# Side-chain swaps in a nanobody against a ribosomal subunit interface protein

The target, a ribosomal subunit interface protein from the Parcubacteria group: MRVVLKQKNLAFTPAIREYADKKLVTPVRRIVGRGAADELVILEIEIARTTTHQRKGLVYYAEANVSWGKKLIRVEAQDQDIYAAIDALKDELEGRLKSLKEKSVSLNRKRARNAKQIIRQKM

The starting nanobody: QVQLVESGGGLVRTGGSLRLSCAASGSGLDYGFMKWYRQAPGLQREWIATISTQGATDYASSVEGRFTGSRENEETVYLYLNNLEPEDTAVYYCEVYDYNSRRTYWGQGTQVTVSS

In silico complex, binder last:
Amino acid sequence: MRVVLKQKNLAFTPAIREYADKKLVTPVRRIVGRGAADELVILEIEIARTTTHQRKGLVYYAEANVSWGKKLIRVEAQDQDIYAAIDALKDELEGRLKSLKEKSVSLNRKRARNAKQIIRQKM
Amino acid sequence: QVQLVESGGGLVRTGGSLRLSCAASGSGLDYGFMKWYRQAPGLQREWIATISTQGATDYASSVEGRFTGSRENEETVYLYLNNLEPEDTAVYYCEVYDYNSRRTYWGQGTQVTVSS
């Protein structure tokens, strides 16, 4: 899996990087699995500071994009705290990735059963 | 250094269609995701589409079902705009991440104007 870190008006400090790794990189890698299929996965994480006027409110922005073969998932969040914005990304991203993985597995099993049934009918 | 050039904008009537193009050029052919944004007068820039290195797509809800992105190769993407409405009037921008320079590049934009 290739991981890309992007930033705008906010730096990936060691603390933010470790948090993003724990909350986004590790869970995504776990869901997509390991081996040859993992080489087709790209995780892009962006963090930003979105306003220059306010010291409170939704000043921080986080975004994640996961490319997994022919599938692409984009999630974004804003919060007053960058760690909270990353938490919001984690929950949505994990749910969408797990749903995508389950659909792919179910479709492949259905196609395999259908192919076997067609061969049996012709024999 | 990478340059992005958008093209294909123009004036169309409501319900019309356009094809936008975005072409990257420069050293290296290791480009990441290519993204489409738009900016209407007086508004902030809005993300509308992302196209992965393998041609997978995701869309903003405001354009899903009407706009279709595709990727010809590492350096070229298209955005097909269908069933255009006056609210789609904006400057359309393309963005690419270059793995070699580890930088994001933007094009100059192409104007789309939808008349009633």

The site lay mostly on the target's strands, where greasy Val4, Ile42 and Leu72 sat among charged residues such as Arg2, Lys6, Glu44 and Glu63. A target loop carrying Gly69 and Lys70 met the binder's CDR2. Numbering runs sequentially along each chain, without an antibody scheme.

All structures and binding effects here were computed rather than measured, and could be mistaken. Each variant was built on and compared with the parent, the best design up to that point.

## A56G/T104S

The binder's Ala56, in CDR2, rested against target Lys70 and Lys71, while Thr104, in CDR3, grazed target Lys6. Adding A56G/T104S was predicted to tighten binding, and this variant became the parent.

Gly56 only brushed the target, but binder Gln54 gained hydrogen bonds to target Leu40 and Lys70, and Ser104 made one to Lys6. Losing a methyl group may have let CDR2 settle closer, though neither swap can be credited alone.

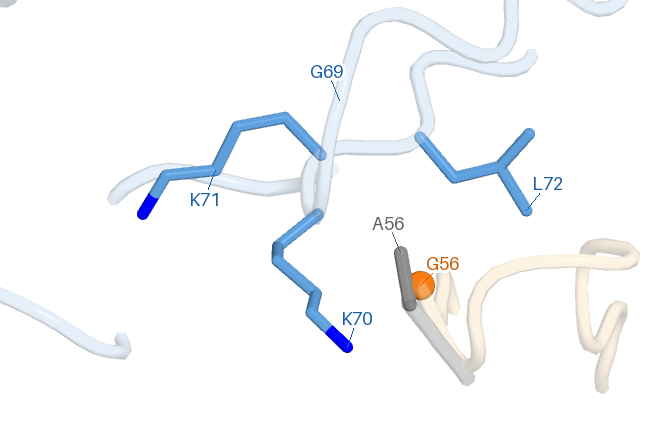
A56G beside target Gly69, Lys70, Lys71 and Leu72, with the old side chain gray, the new one orange and target residues blue. Dashes in these pictures mark polar contacts in a single prediction; some don't hold up in repeat predictions, and the text doesn't count them.

## F33Y

The binder's Phe33, in CDR1, packed against target Ile42, Glu44, Asn65, Ser67 and Leu72. Per the model, F33Y probably impaired recognition severely.

No reliable docking arrangement emerged. Tyrosine adds only a hydroxyl, so the ring's resting place may lack room or a partner for that polar group.

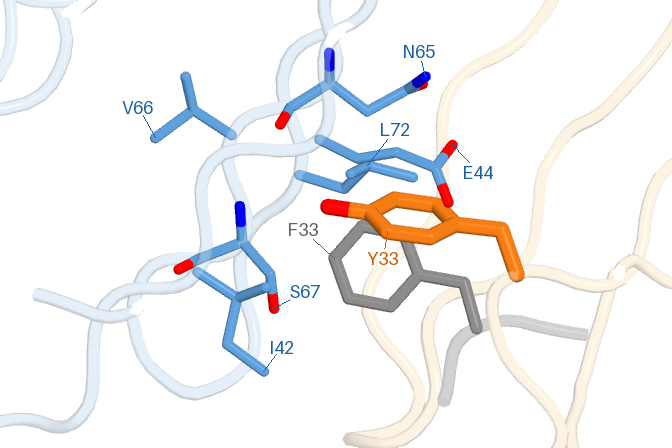
F33Y with target Ile42, Glu44, Asn65, Ser67 and Leu72.

## T50R/D58K

In the binder's CDR2, Thr50 and Asp58 both leaned on target Leu72. Asp58 also packed and hydrogen-bonded with target Arg74 and formed a salt bridge with Arg96. T50R/D58K left the predicted hold far looser than the parent's.

The model could not place this variant with confidence. Two long, positive side chains near target arginines could bring both crowding and repulsion.

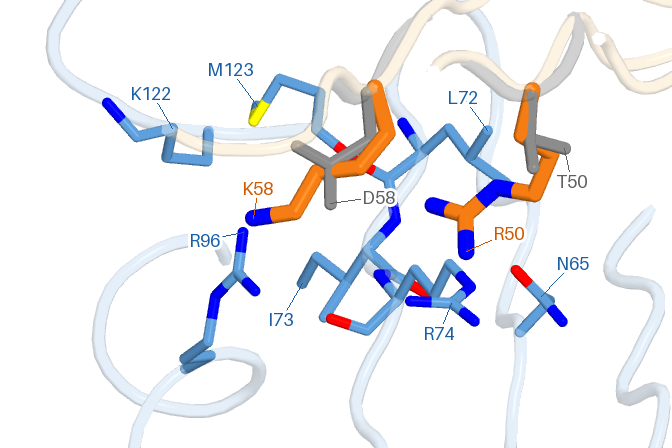
T50R/D58K with target Leu72, Arg74 and Arg96.

## D30S/F33T

The binder's Asp30, in CDR1, formed a salt bridge with target Arg2, and Phe33 covered the patch around target Ile42 and Leu72. Against the parent, the D30S/F33T variant was expected to bind much more weakly.

Its position on the target was uncertain. It gave up a charge pair and a broad ring together, and either loss might have been enough.

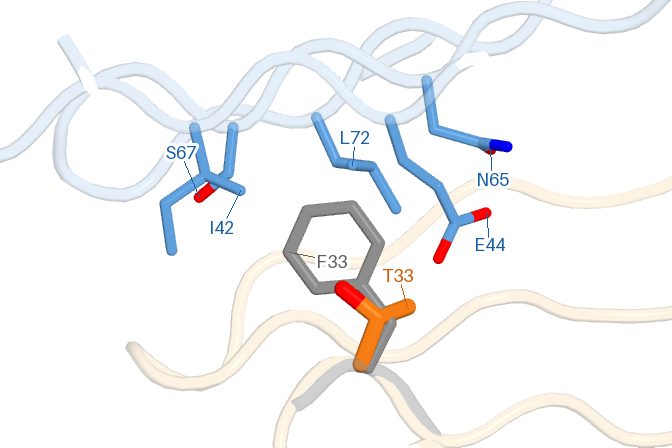
F33T with target Ile42, Glu44, Asn65, Ser67 and Leu72.

## D58S

The binder's Asp58 engaged target Leu72, Arg74 and Arg96. Adding D58S made modelled binding tighter, and the swap was carried forward.

Ser58 kept only the Leu72 packing, and binder Gln54 lost its hydrogen bond to target Lys70. The contacts do not explain the gain, though they show that the Arg96 salt bridge was dispensable.

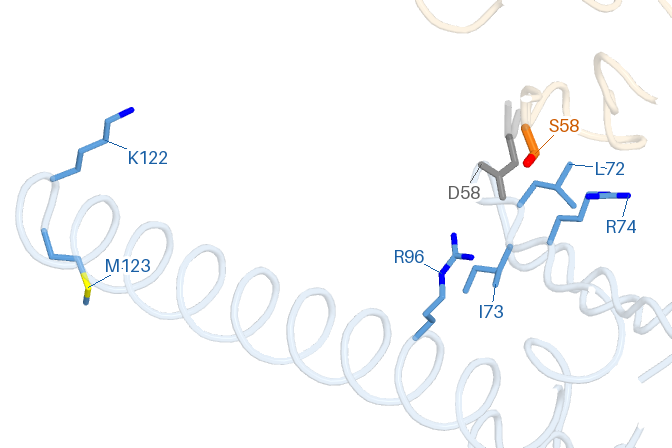
D58S with target Leu72, Arg74 and Arg96.

## Q54N

The binder's Gln54, in CDR2, lay against target Gly69. According to the model, Q54N probably did serious harm to recognition.

No dependable pose was found. Asparagine offers the same amide on an arm one carbon shorter, suggesting that reach mattered here.

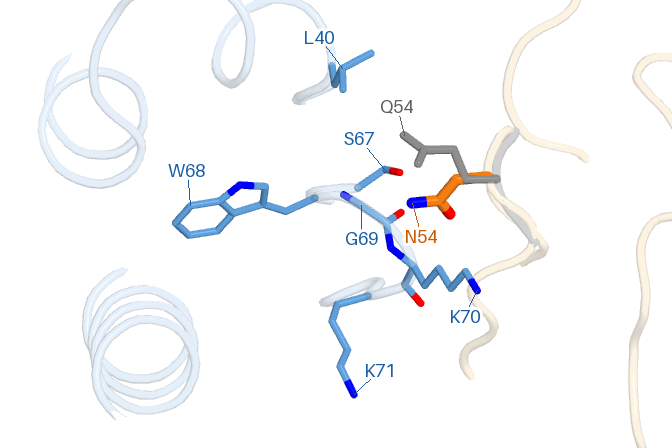
Q54N with target Leu40, Gly69 and Lys70.

## G56L

The binder's Gly56 lightly touched target Lys70 and Leu72. G56L greatly loosened the computed grip.

The complex could not be modelled confidently. Leucine may be too bulky where CDR2 passes the target loop, or the binder's backbone may need glycine's flexibility.

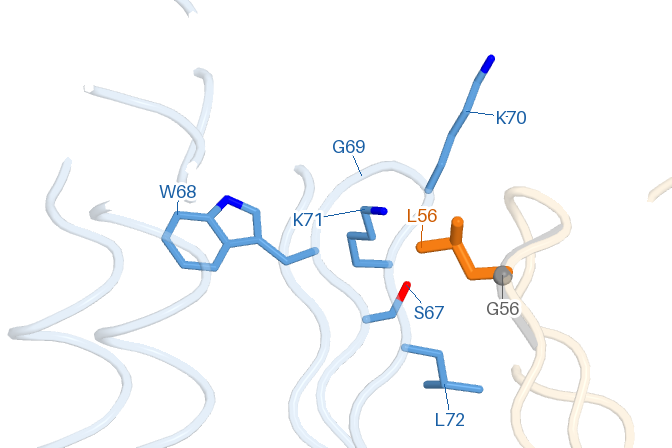
G56L with target Gly69, Lys70, Lys71 and Leu72.

## F33P

The ring of binder Phe33 spanned the target's strands from Ile42 to Leu72. Compared with the parent, the F33P variant was predicted to bind far more weakly.

It had no convincing pose. Proline cannot cover the same surface, and it also constrains the backbone.

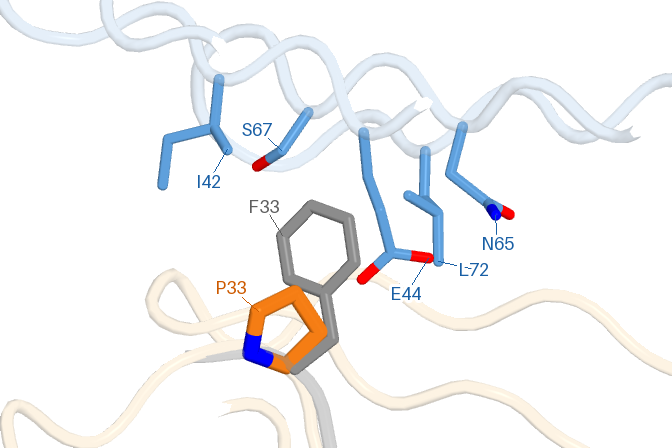
F33P with target Ile42, Glu44, Asn65, Ser67 and Leu72.

## G32K

The binder's Gly32, in CDR1, had no lasting contact with the target. With G32K added, binding was predicted to be tighter, making this the new parent.

Lys32 packed against target Ile42 and Arg2, despite sharing the arginine's charge. CDR3 contacts changed too. Binder Tyr97 gained a hydrogen bond to the backbone of target Gln7, while Tyr99 gained one to Glu44 and packed against Leu5. Tyr97 left target Val4, Tyr99 left Arg2, and Ser104 lost its bond to Lys6. Lysine's long hydrocarbon stem plausibly filled unused space, outweighing the repulsion.

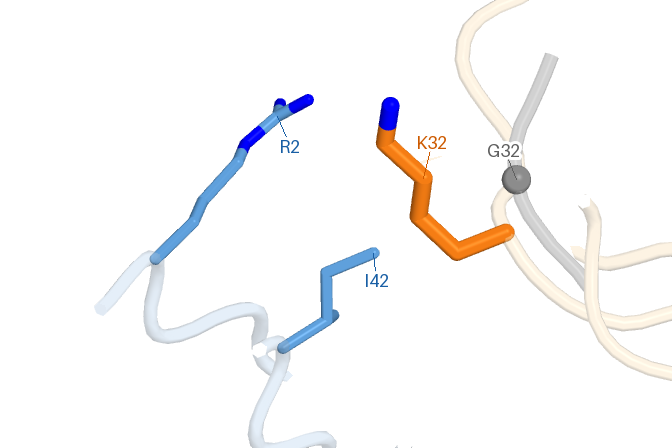
G32K with target Arg2 and Ile42.

## T53A/R102K

The binder's Thr53, in CDR2, skimmed target Ile42, and Arg102, in CDR3, skimmed target Gln7. Per the model, T53A/R102K probably left recognition about the same, so the parent stayed.

Ala53 made no persistent contact, Lys102 still grazed Gln7, and binder Lys32 picked up target Val4. Both swapped positions seemed peripheral.

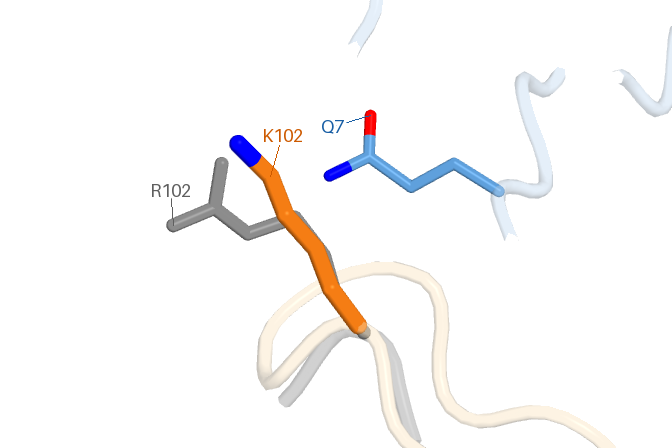
R102K with target Gln7.

## G56M

The binder's Gly56 now sat in light contact with target Lys70, Lys71 and Leu72. G56M left the modelled hold much looser.

Met56 packed against Lys70, but the binder shifted. Its Gln54 came off target Gly69, and its Lys35 lost a salt bridge the parent made with target Glu46. Making room for even a flexible side chain apparently cost more than the new contact returned.

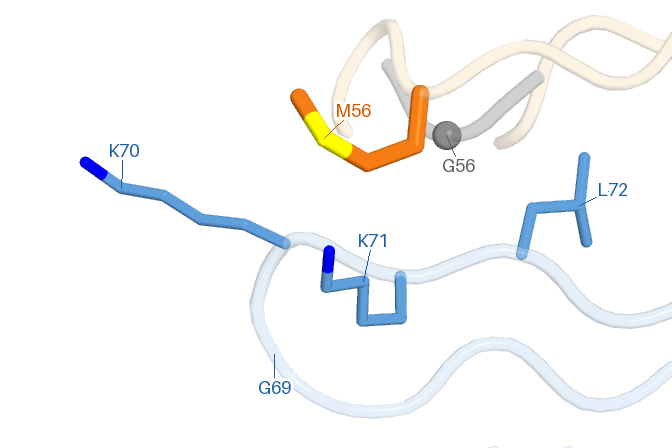
G56M with target Gly69, Lys70, Lys71 and Leu72.

## S52T/S58W

In the binder's CDR2, Ser52 hydrogen-bonded to target Ser67, and Ser58 rested on target Leu72. Next to the parent, the S52T/S58W variant was expected to bind far more weakly.

The model found no trustworthy placement. Threonine's extra methyl could have disturbed the hydrogen bond, or tryptophan could have crowded Leu72. The pair cannot tell these apart.

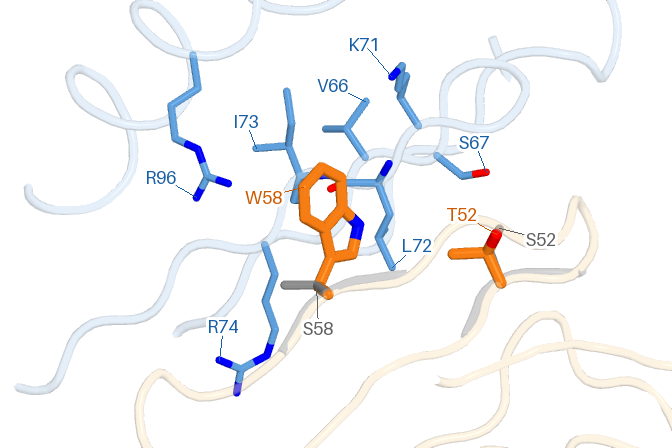
S52T/S58W with target Ser67, Leu72 and Arg74.

## G55E

The binder's Gly55, in CDR2, made only glancing contact with target Lys70. Adding G55E sharply weakened predicted binding.

Glu55 packed against target Lys71 in a shifted pose. Binder Gln54 left target Gly69, Tyr97 lost its bond to Gln7, and Tyr99 lost its packing on Glu44. An acid looks attractive beside lysines, but this turn probably depended on glycine's size or flexibility.

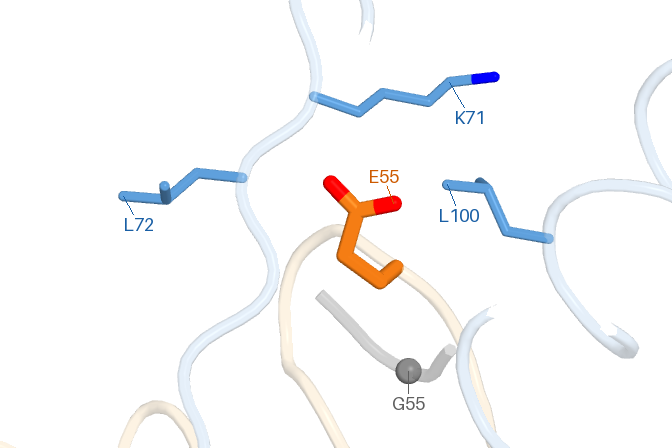
G55E with target Lys71, Leu72 and Leu100.

## K35H/E95Q

The binder's Lys35, in CDR1, formed salt bridges with target Glu44, Glu46 and Glu63 while lying near the like-charged Lys6. Binder Glu95, in CDR3, paired with that same Lys6. In the model, K35H/E95Q probably impaired recognition.

His35 merely brushed target Glu44, Glu63 and Asn65, and Gln95 brushed Lys6. Binder Tyr97 lost its bond to target Gln7, and Tyr99 traded Leu5 for Arg2. Dismantling the charge network was the likely cost, with each swap's share unknown.

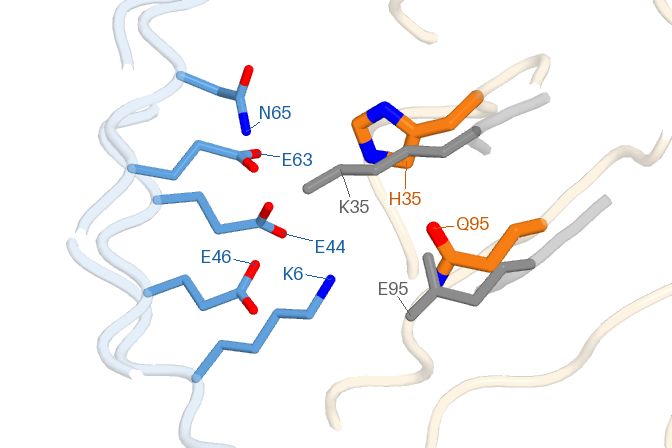
K35H/E95Q with target Lys6, Glu44, Glu46 and Glu63.

## D30M

The binder's Asp30 held its salt bridge to target Arg2. D30M left the predicted hold far looser.

Met30 found no stable contact, binder Lys32 slipped off target Ile42, and Phe33 lost target Leu72. The acid probably anchored CDR1, and may also have offset the repulsion between Lys32 and Arg2.

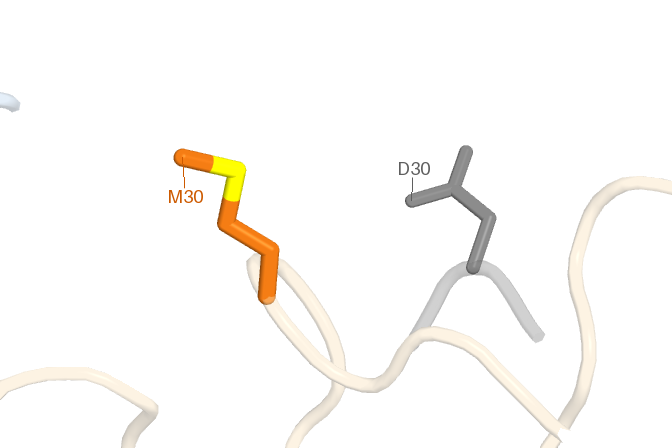
Close-up of D30M in the binder.

## F33G

The binder's Phe33 still lay across target Ile42, Glu44, Asn65, Ser67 and Leu72. Relative to the parent, the F33G variant was computed to bind much more weakly.

No credible pose remained. Together with the tyrosine and proline results, this suggested a spot closely matched to phenylalanine's size and nonpolar ring.

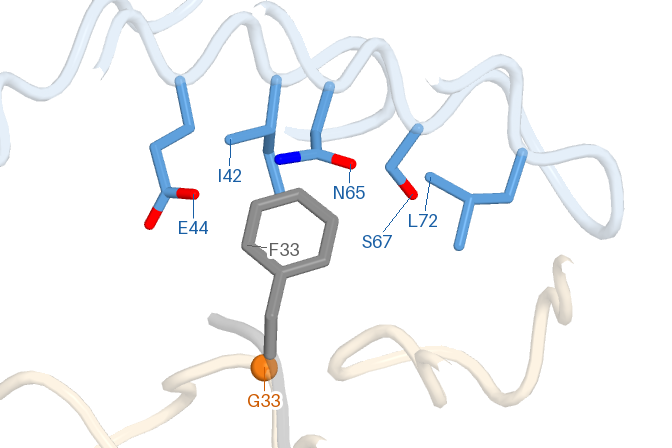
F33G with target Ile42, Glu44, Asn65, Ser67 and Leu72.

## G56D

The binder's Gly56 lay just within reach of target Lys70, Lys71 and Leu72. Adding G56D was predicted to make binding far weaker.

Asp56 made no consistent contact despite the nearby lysines. The pose moved, and binder Gln54 again lost target Gly69. Since leucine and methionine also fared badly, space or backbone shape seemed to matter more than charge.

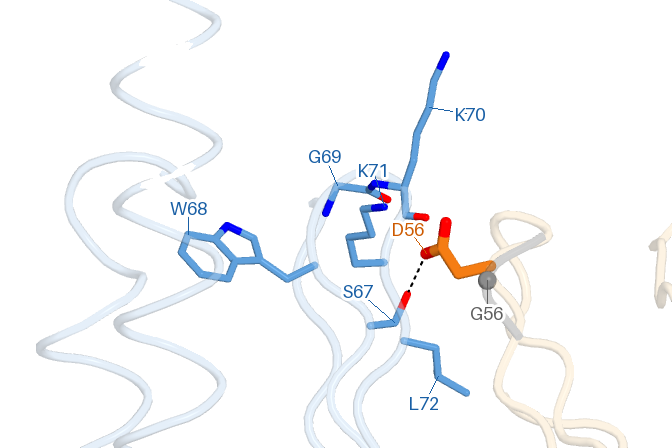
G56D with target Gly69, Lys70, Lys71 and Leu72.

## What this target wants

The best design carried G32K/A56G/D58S/T104S. It was predicted to bind far better than the start, with a confidently modelled interface.

Its sequence: QVQLVESGGGLVRTGGSLRLSCAASGSGLDYKFMKWYRQAPGLQREWIATISTQGGTSYASSVEGRFTGSRENEETVYLYLNNLEPEDTAVYYCEVYDYNSRRSYWGQGTQVTVSS

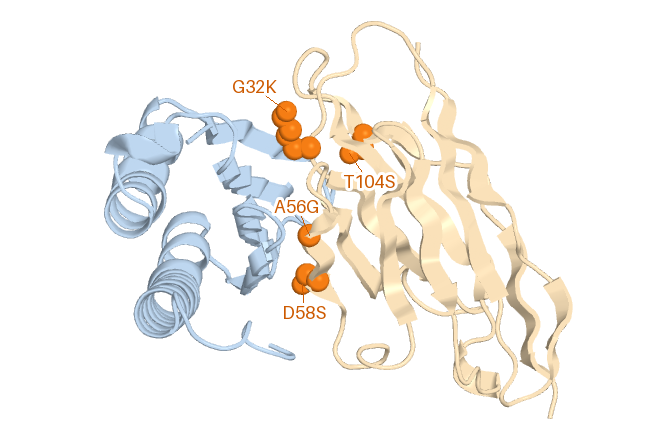
The final complex, with the target pale blue, the binder pale orange and the side chains that differ from the start as orange spheres.

In the binder's CDR1, the predictions favor phenylalanine at 33 over target Ile42 and Leu72, an acid at 30 for target Arg2, and lysine at 32 to pack against Arg2 and Ile42. They also favor keeping binder Lys35 and Glu95, which together matched the target's glutamate cluster and Lys6. Binder Tyr97 and Tyr99 added packing and hydrogen bonds, and framework Trp47 rested on target Arg74, but none of these was varied.

In CDR2, the predictions favor glutamine's reach at 54, glycines at 55 and 56, and a small serine at 58. Binder Thr50 and Ser52, facing target Leu72 and Ser67, seem best kept, though each was changed only as part of a pair. The swaps to avoid are those that replace Phe33, remove the charges at binder positions 30, 35 and 95, or add bulk to CDR2, even when a new charge looks complementary.